The target is a GHKL domain-containing protein from Flavonifractor plautii, possibly a single domain of it: MFAFQFAKIIVPYQYPNELIDGGEFLNQLLYEECTELESEGFLVKQIPMFNSGYFCRLHIGDIRRSFDNIFSNLRKYADPKIPIVITEKEQQNQICVMIENYKSKQPLKTASHKIGLMTIQTLVEQNGGSVNIEHDITKFSIEILLPVMQVPDCNSDI

The starting design is a 65-residue minibinder: SVDALMRGARGNPEKSRIFARFILARTRMLDTIERAQESGLDPRKNPRVRRQAATVRALARRLLQ

In silico complex, binder last:
Amino acid sequence: MFAFQFAKIIVPYQYPNELIDGGEFLNQLLYEECTELESEGFLVKQIPMFNSGYFCRLHIGDIRRSFDNIFSNLRKYADPKIPIVITEKEQQNQICVMIENYKSKQPLKTASHKIGLMTIQTLVEQNGGSVNIEHDITKFSIEILLPVMQVPDCNSDI
Amino acid sequence: SVDALMRGARGNPEKSRIFARFILARTRMLDTIERAQESGLDPRKNPRVRRQAATVRALARRLLQ
């Protein structure tokens, strides 16, 4: 496998969205994000994991950026002494990730949360998903819902 | 192609996990390429792109096994 195969791999990925196993994708994305966060001294509790077979049509870059923004906010605002809780749920027509943290007692005063949350919402909604945010004085919760597509064999007659 | 790798992983949980790693790594590489191009630099000579491409290549090779 020489330069020919290398060139095929590095050629920019052609838009539009890809049909992928959304459960396996989110499992890997969350694993990568949580591993990085734990290396920085945060506590993370992630249970349960998604099963295979939940296919989603996603712009991978948008969803990755959405979760990068979510985890950036965790670094800025979460209390590192209390576990961040990640809940994963599978339904017939959607998969759901809920991420819940306790707020830092002395939160960092950084760039606006609202712009970051709007960016997350915009990117998720452009992919047919939705974002639910709940918070009070002690806790913050963000829920990402992504639609699950019908059987991926719609092009099987090719 | 990416579609061929995805189809080859379908129905195989281990390959589906490797594919998820592959597509995420590829997305990060493409972001780095885009930033290099926006800066007027040749992405093929960018050390970070080269490192990311090696990771992407290794994951693709595992998918083909």

The site is mostly helical. The binder's second helix lies across the target's F25, L29 and I60, beside the polar E24, Q28, E32 and R64. Its third helix meets the target's F6 and I9, while its first helix and the following loop reach strand residues E18, I20 and F55. Every structure here is modelled, and every verdict on binding is a prediction, not a measurement.

## Mutant 1: D3Q and R57L

In the binder's first helix, D3 sits near the like-charged target E18; in the third, R57 rests on target I9. Replacing both is predicted to stabilize the complex. Q3 hydrogen-bonds to E18, and L57 packs on target F2. Relief of repulsion and a better hydrophobic match could each contribute. Both mutations are carried forward into the current lead.

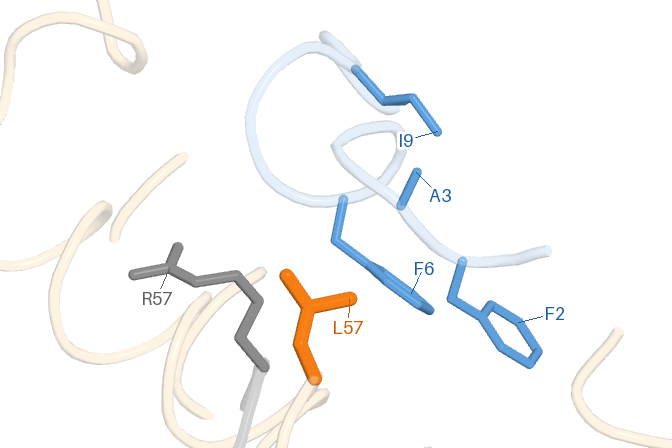
R57L with target F2, A3, F6 and I9, the old side chain in gray, the new one in orange and the target's residues in blue. Dashes in these pictures mark polar contacts in a single prediction; the description keeps to bonds found in a majority of the models.

## Mutant 2: A20P

Binder A20, in the second helix, lies against target Q28. With proline there, computed binding goes down. P20 keeps Q28 and adds target E24, but binder S16 loses its hold on E24. Proline lacks a backbone NH and probably disturbs the helix.

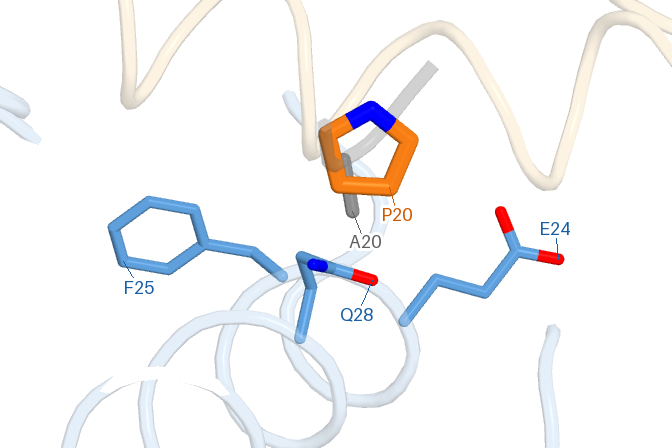
A20P with target E24, F25 and Q28.

## Mutant 3: R10A and A20P

The same proline replaces the alanine facing target Q28, and the binder's loop residue R10, which leans on target F55, is shortened. The result is a large predicted loss, and the binder cannot be placed reliably. Since A20P alone costs less, stripping side-chain contact from position 10 appears to compound the damage.

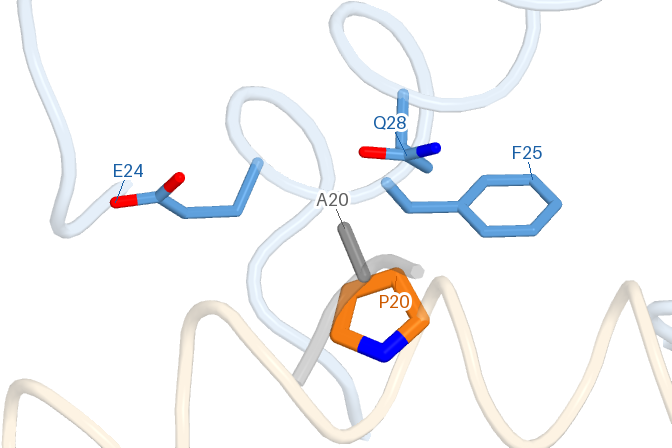
A20P with target E24, F25 and Q28.

## Mutant 4: R7L

R7, in the binder's first helix, only grazes target C154. The predicted effect of leucine is negative. L7 reaches I158, the target's last residue, while binder D31 loses a salt bridge to target R65. A contact with a chain end may be worth little, though the cause of the loss is unclear.

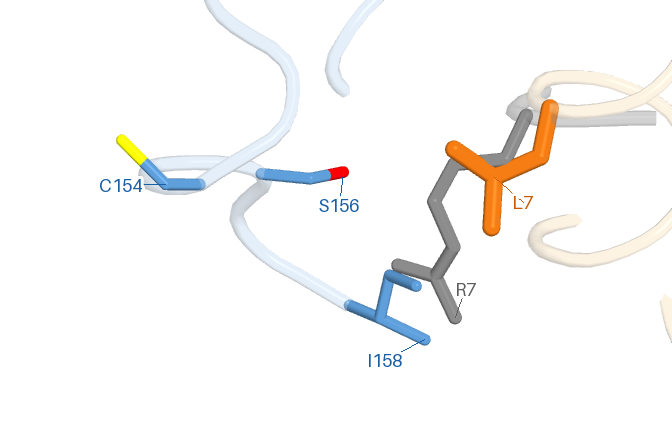
R7L with target C154, S156 and I158.

## Mutant 5: S16M

Early in the second helix, binder S16 fits against target E24. The methionine mutant is predicted to bind worse. Despite its length, M16 merely brushes target D21 and E24, suggesting that this acidic edge suits a small polar group better than a long hydrophobic one.

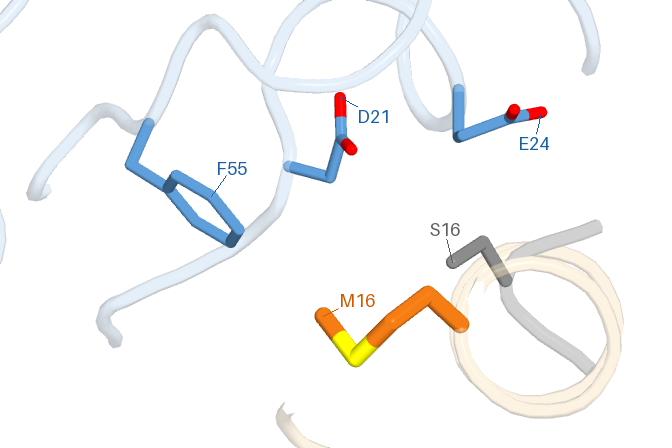
S16M with target D21, E24 and F55.

## Mutant 6: L24T and R26Q

Both positions are in the binder's second helix: L24 nestles among target F25, Q28, L29 and R64, and R26 forms a salt bridge with target E18. Computed binding drops sharply, and no dependable bound arrangement emerges. Threonine offers less hydrophobic surface and glutamine removes a charge, so either could be responsible.

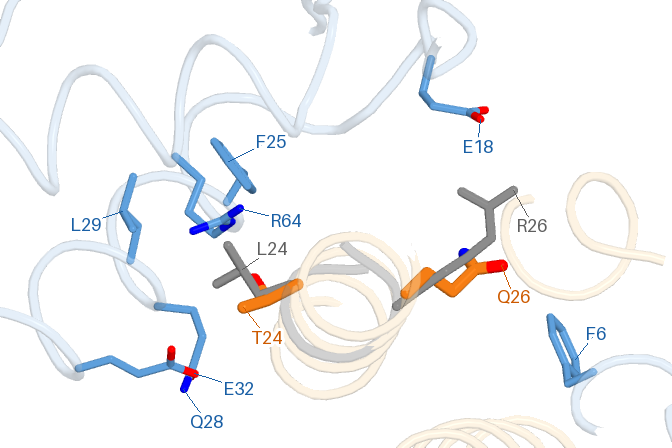
L24T and R26Q laid onto the earlier design's pose, with target F6, E18, F25, Q28, L29, E32 and R64.

## Mutant 7: L24V and D31N

Binder L24, seated by target F25 and L29, changes together with D31, which lies further along the helix, hydrogen-bonding to target Y15 and pairing with R64 and R65. The combination is predicted to destabilize the complex severely, leaving the binder's position uncertain. Valine may be too short for leucine's niche, and asparagine cannot form salt bridges; their separate costs are unknown.

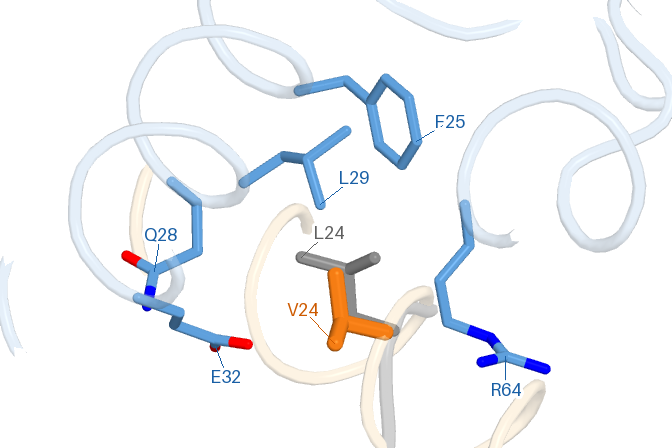
L24V laid onto the earlier design's pose, with target F25, Q28, L29, E32 and R64.

## Mutant 8: R10Q

This time the binder's loop arginine, which rests on target F55, changes alone. Glutamine brings a predicted loss. Q10 only skims target L19, and the binder also loses F19's contact with target I20 and D31's bridge to target R65. The long hydrocarbon stem of arginine probably covers F55 better than a shorter amide can.

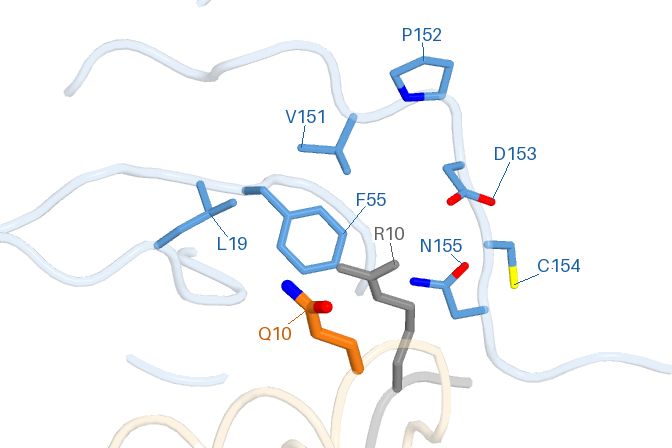
R10Q with target L19, F55, V151, P152, D153, C154 and N155.

## Mutant 9: T27S

In the second helix, binder T27 packs against target Y15, I60 and R64 and makes a backbone hydrogen bond with Y15. Removing its methyl group is predicted to improve binding. S27 gives up Y15 and I60 but stays against R64 and now hydrogen-bonds to it, while binder R44 gains contact with target I10. The smaller residue may let the helix settle more comfortably. T27S joins the current lead.

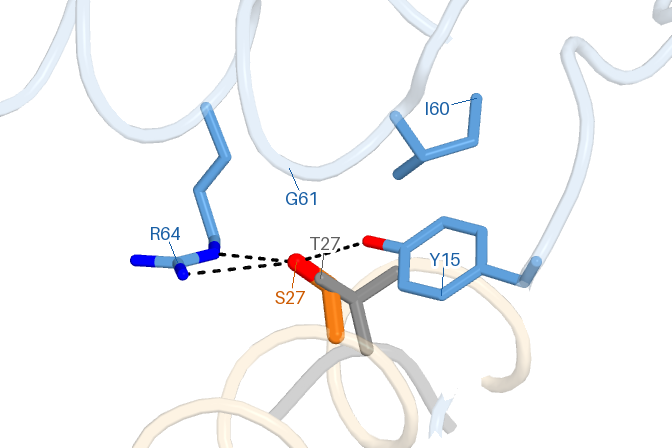
T27S with target Y15, I60, G61 and R64.

## Mutant 10: R10I and R61Q

In the current lead, the binder's loop residue R10 no longer has a consistent partner, and R61, in the third helix, hardly touches target M1. The predicted effect of replacing both is positive. I10 packs on target F55, Q61 makes no lasting contact, and binder M6 picks up target L19. Isoleucine against an aromatic ring is a plausible explanation, although neither mutation is tested alone. Both are kept.

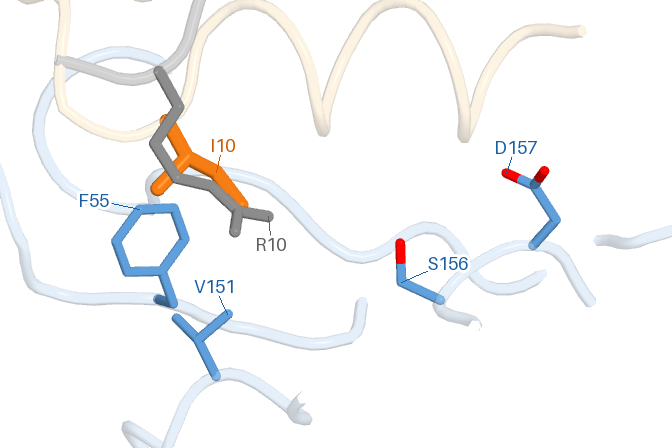
R10I with target F55, V151, S156 and D157.

## Mutant 11: S27Q

Binder S27 lies against target R64 and hydrogen-bonds to it. With glutamine in its place, computed binding goes down. Q27 touches target I60, G61 and R64, but its hydrogen bond goes to the backbone of G61. As serine also outperforms threonine, this spot seems to reward a small residue bonding to R64 over broader contact.

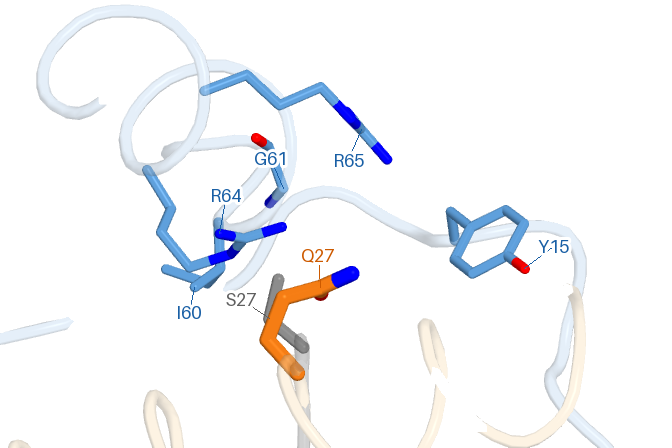
S27Q with target Y15, I60, G61, R64 and R65.

## Mutant 12: R21K

R21, on the binder's second helix, lies along target Q28. Lysine leaves predicted binding about the same. K21 makes the same contact, so either long basic side chain seems to serve. The current lead retains arginine.

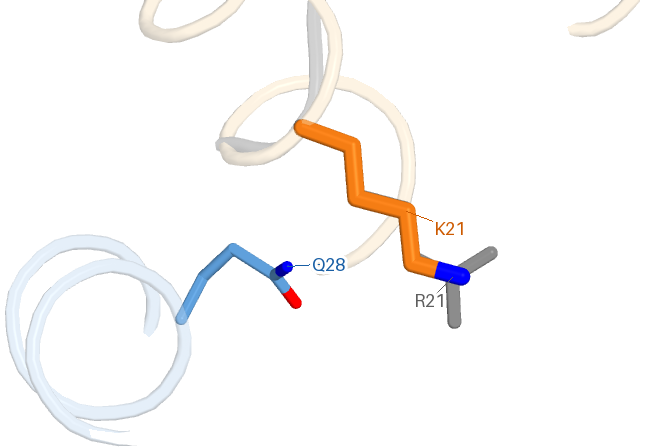
R21K with target Q28.

## Mutant 13: D31V and T55I

Binder D31 forms salt bridges with target R64 and R65, whereas T55, in the third helix, has no regular contact. This mutant is predicted to bind worse. V31 scarcely reaches R64, and I55 stays off the interface. Losing the negative charge beside the arginines is the likelier cause, though an indirect effect of T55I remains possible.

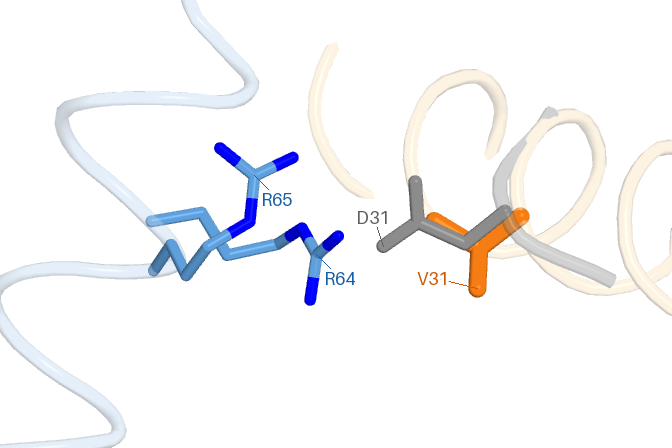
D31V with target R64 and R65.

## Mutant 14: L24R and L30A

Binder L24 occupies the niche at target F25, Q28, L29 and R64; L30, on the same helix, lightly touches target I9 and Y13. The predicted effect is strongly negative. The binder shifts, and R24 forms salt bridges with target E32, E33 and D68 while sitting near the like-charged R64. Position 24 loses F25 and L29, and binder I10 leaves target F55. The new charge pairs apparently cannot replace the hydrophobic seating, though L30A may share the blame.

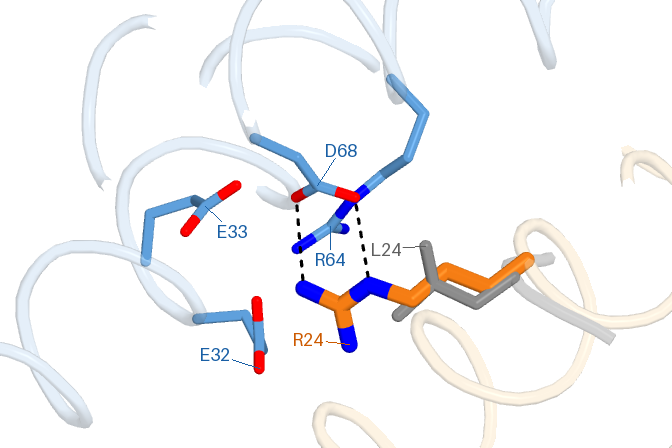
L24R with target E32, E33, R64 and D68, the old binder laid onto the new pose.

## Mutant 15: M6A

M6, in the binder's first helix, packs on target L19 and I20. Trimming it to alanine gives a predicted gain. A6 retains only a faint contact with L19, but binder R17 now lies against target E24 and forms a salt bridge. Less bulk may allow a better fit nearby; the bridge alone is an incomplete explanation, since it also appears in mutants 4 and 11. M6A is carried forward.

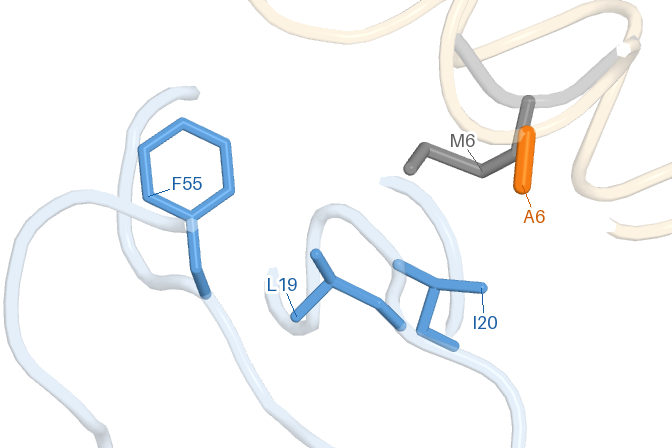
M6A with target L19, I20 and F55.

## Mutant 16: R7L

This first-helix mutation returns in the current lead, where binder R7 has no persistent target contact. Computed binding is essentially unchanged. L7 just brushes target L19, too little, it seems, to matter. The earlier penalty evidently depends on the surrounding design, and R7 stays.

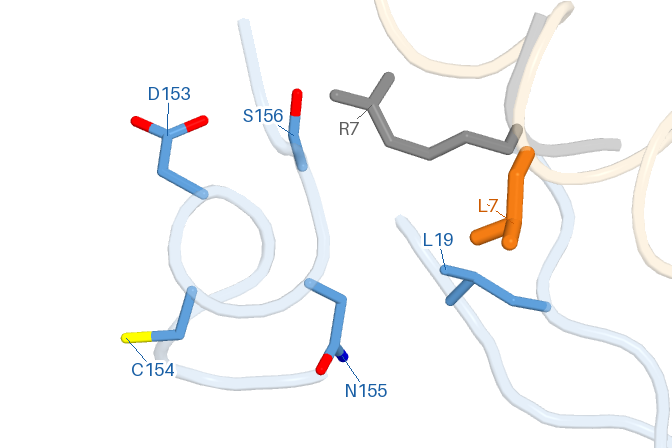
R7L with target L19, D153, C154, N155 and S156.

## Mutant 17: R28P

In the second helix, binder R28 forms a salt bridge with target E32 and packs on target R64 despite their shared charge. Proline is predicted to destabilize the complex greatly. P28 has only a glancing contact with R64, the E32 bridge is gone, and binder D31 loses target R65. Lost charge pairing and a distorted helix probably both contribute.

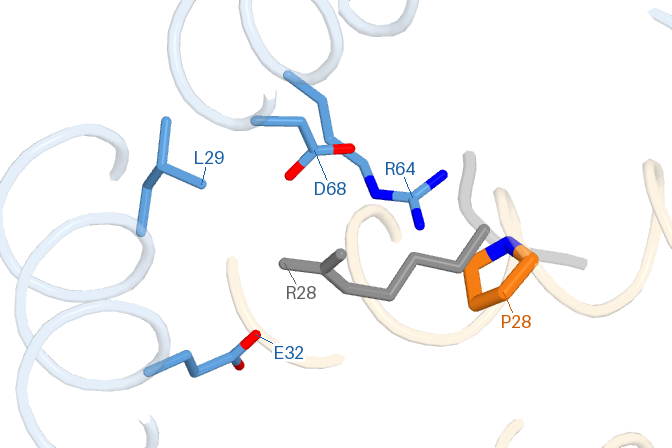
R28P with target L29, E32, R64 and D68.

## What this target wants from a binder

The best design is mutant 15, which carries D3Q, M6A, R10I, T27S, R57L and R61Q. It has a confidently modelled interface and is predicted to bind far better than the start.

Its sequence is: SVQALARGAIGNPEKSRIFARFILARSRMLDTIERAQESGLDPRKNPRVRRQAATVLALAQRLLQ

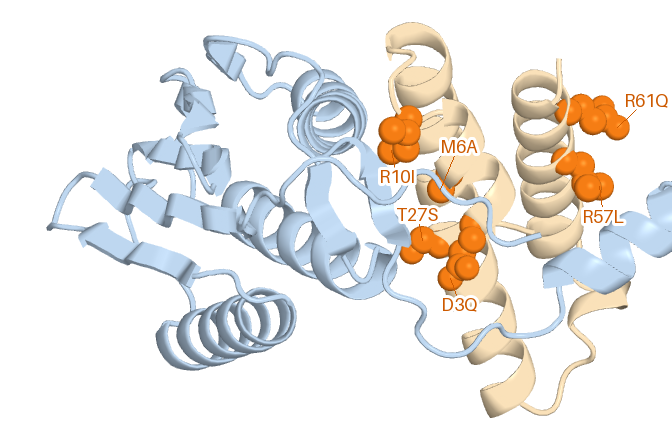
The whole final complex, with the target in pale blue, the binder in pale orange and the side chains that differ from the start as orange spheres.

The predictions favor an unbroken second helix with a hydrophobic center. Binder I23 covers target F25 and I60, and L24 sits against target F25 and L29. Every mutant replacing L24 shows a large predicted loss, although each carries a second mutation.

Around that center, the models favor matched polar groups: binder R17 opposite target E24, R28 opposite E32, and D31 opposite R64 and R65. Serine is the preferred residue tested at binder position 27, where it hydrogen-bonds to target R64, and at 16, beside target D21 and E24. Position 21 accepts arginine or lysine.

On the flanks, the favored design sets hydrophobic side chains against hydrophobic patches. Binder I10 meets target L19 and F55, and F19 meets I20. Binder M29, I33, V49, A53, V56 and L57 cover the target's first helix around F2, F6, I9 and I10, though of these only position 57 is varied. Alanine is preferred to methionine at binder position 6.

The predictions argue against proline at binder positions 20 and 28, longer side chains at 16 and 27, glutamine at 10, and probably any loss of the acid at 31. Extra contacts alone do not ensure a predicted gain, especially when they come with the loss of the hydrophobic seat at position 24.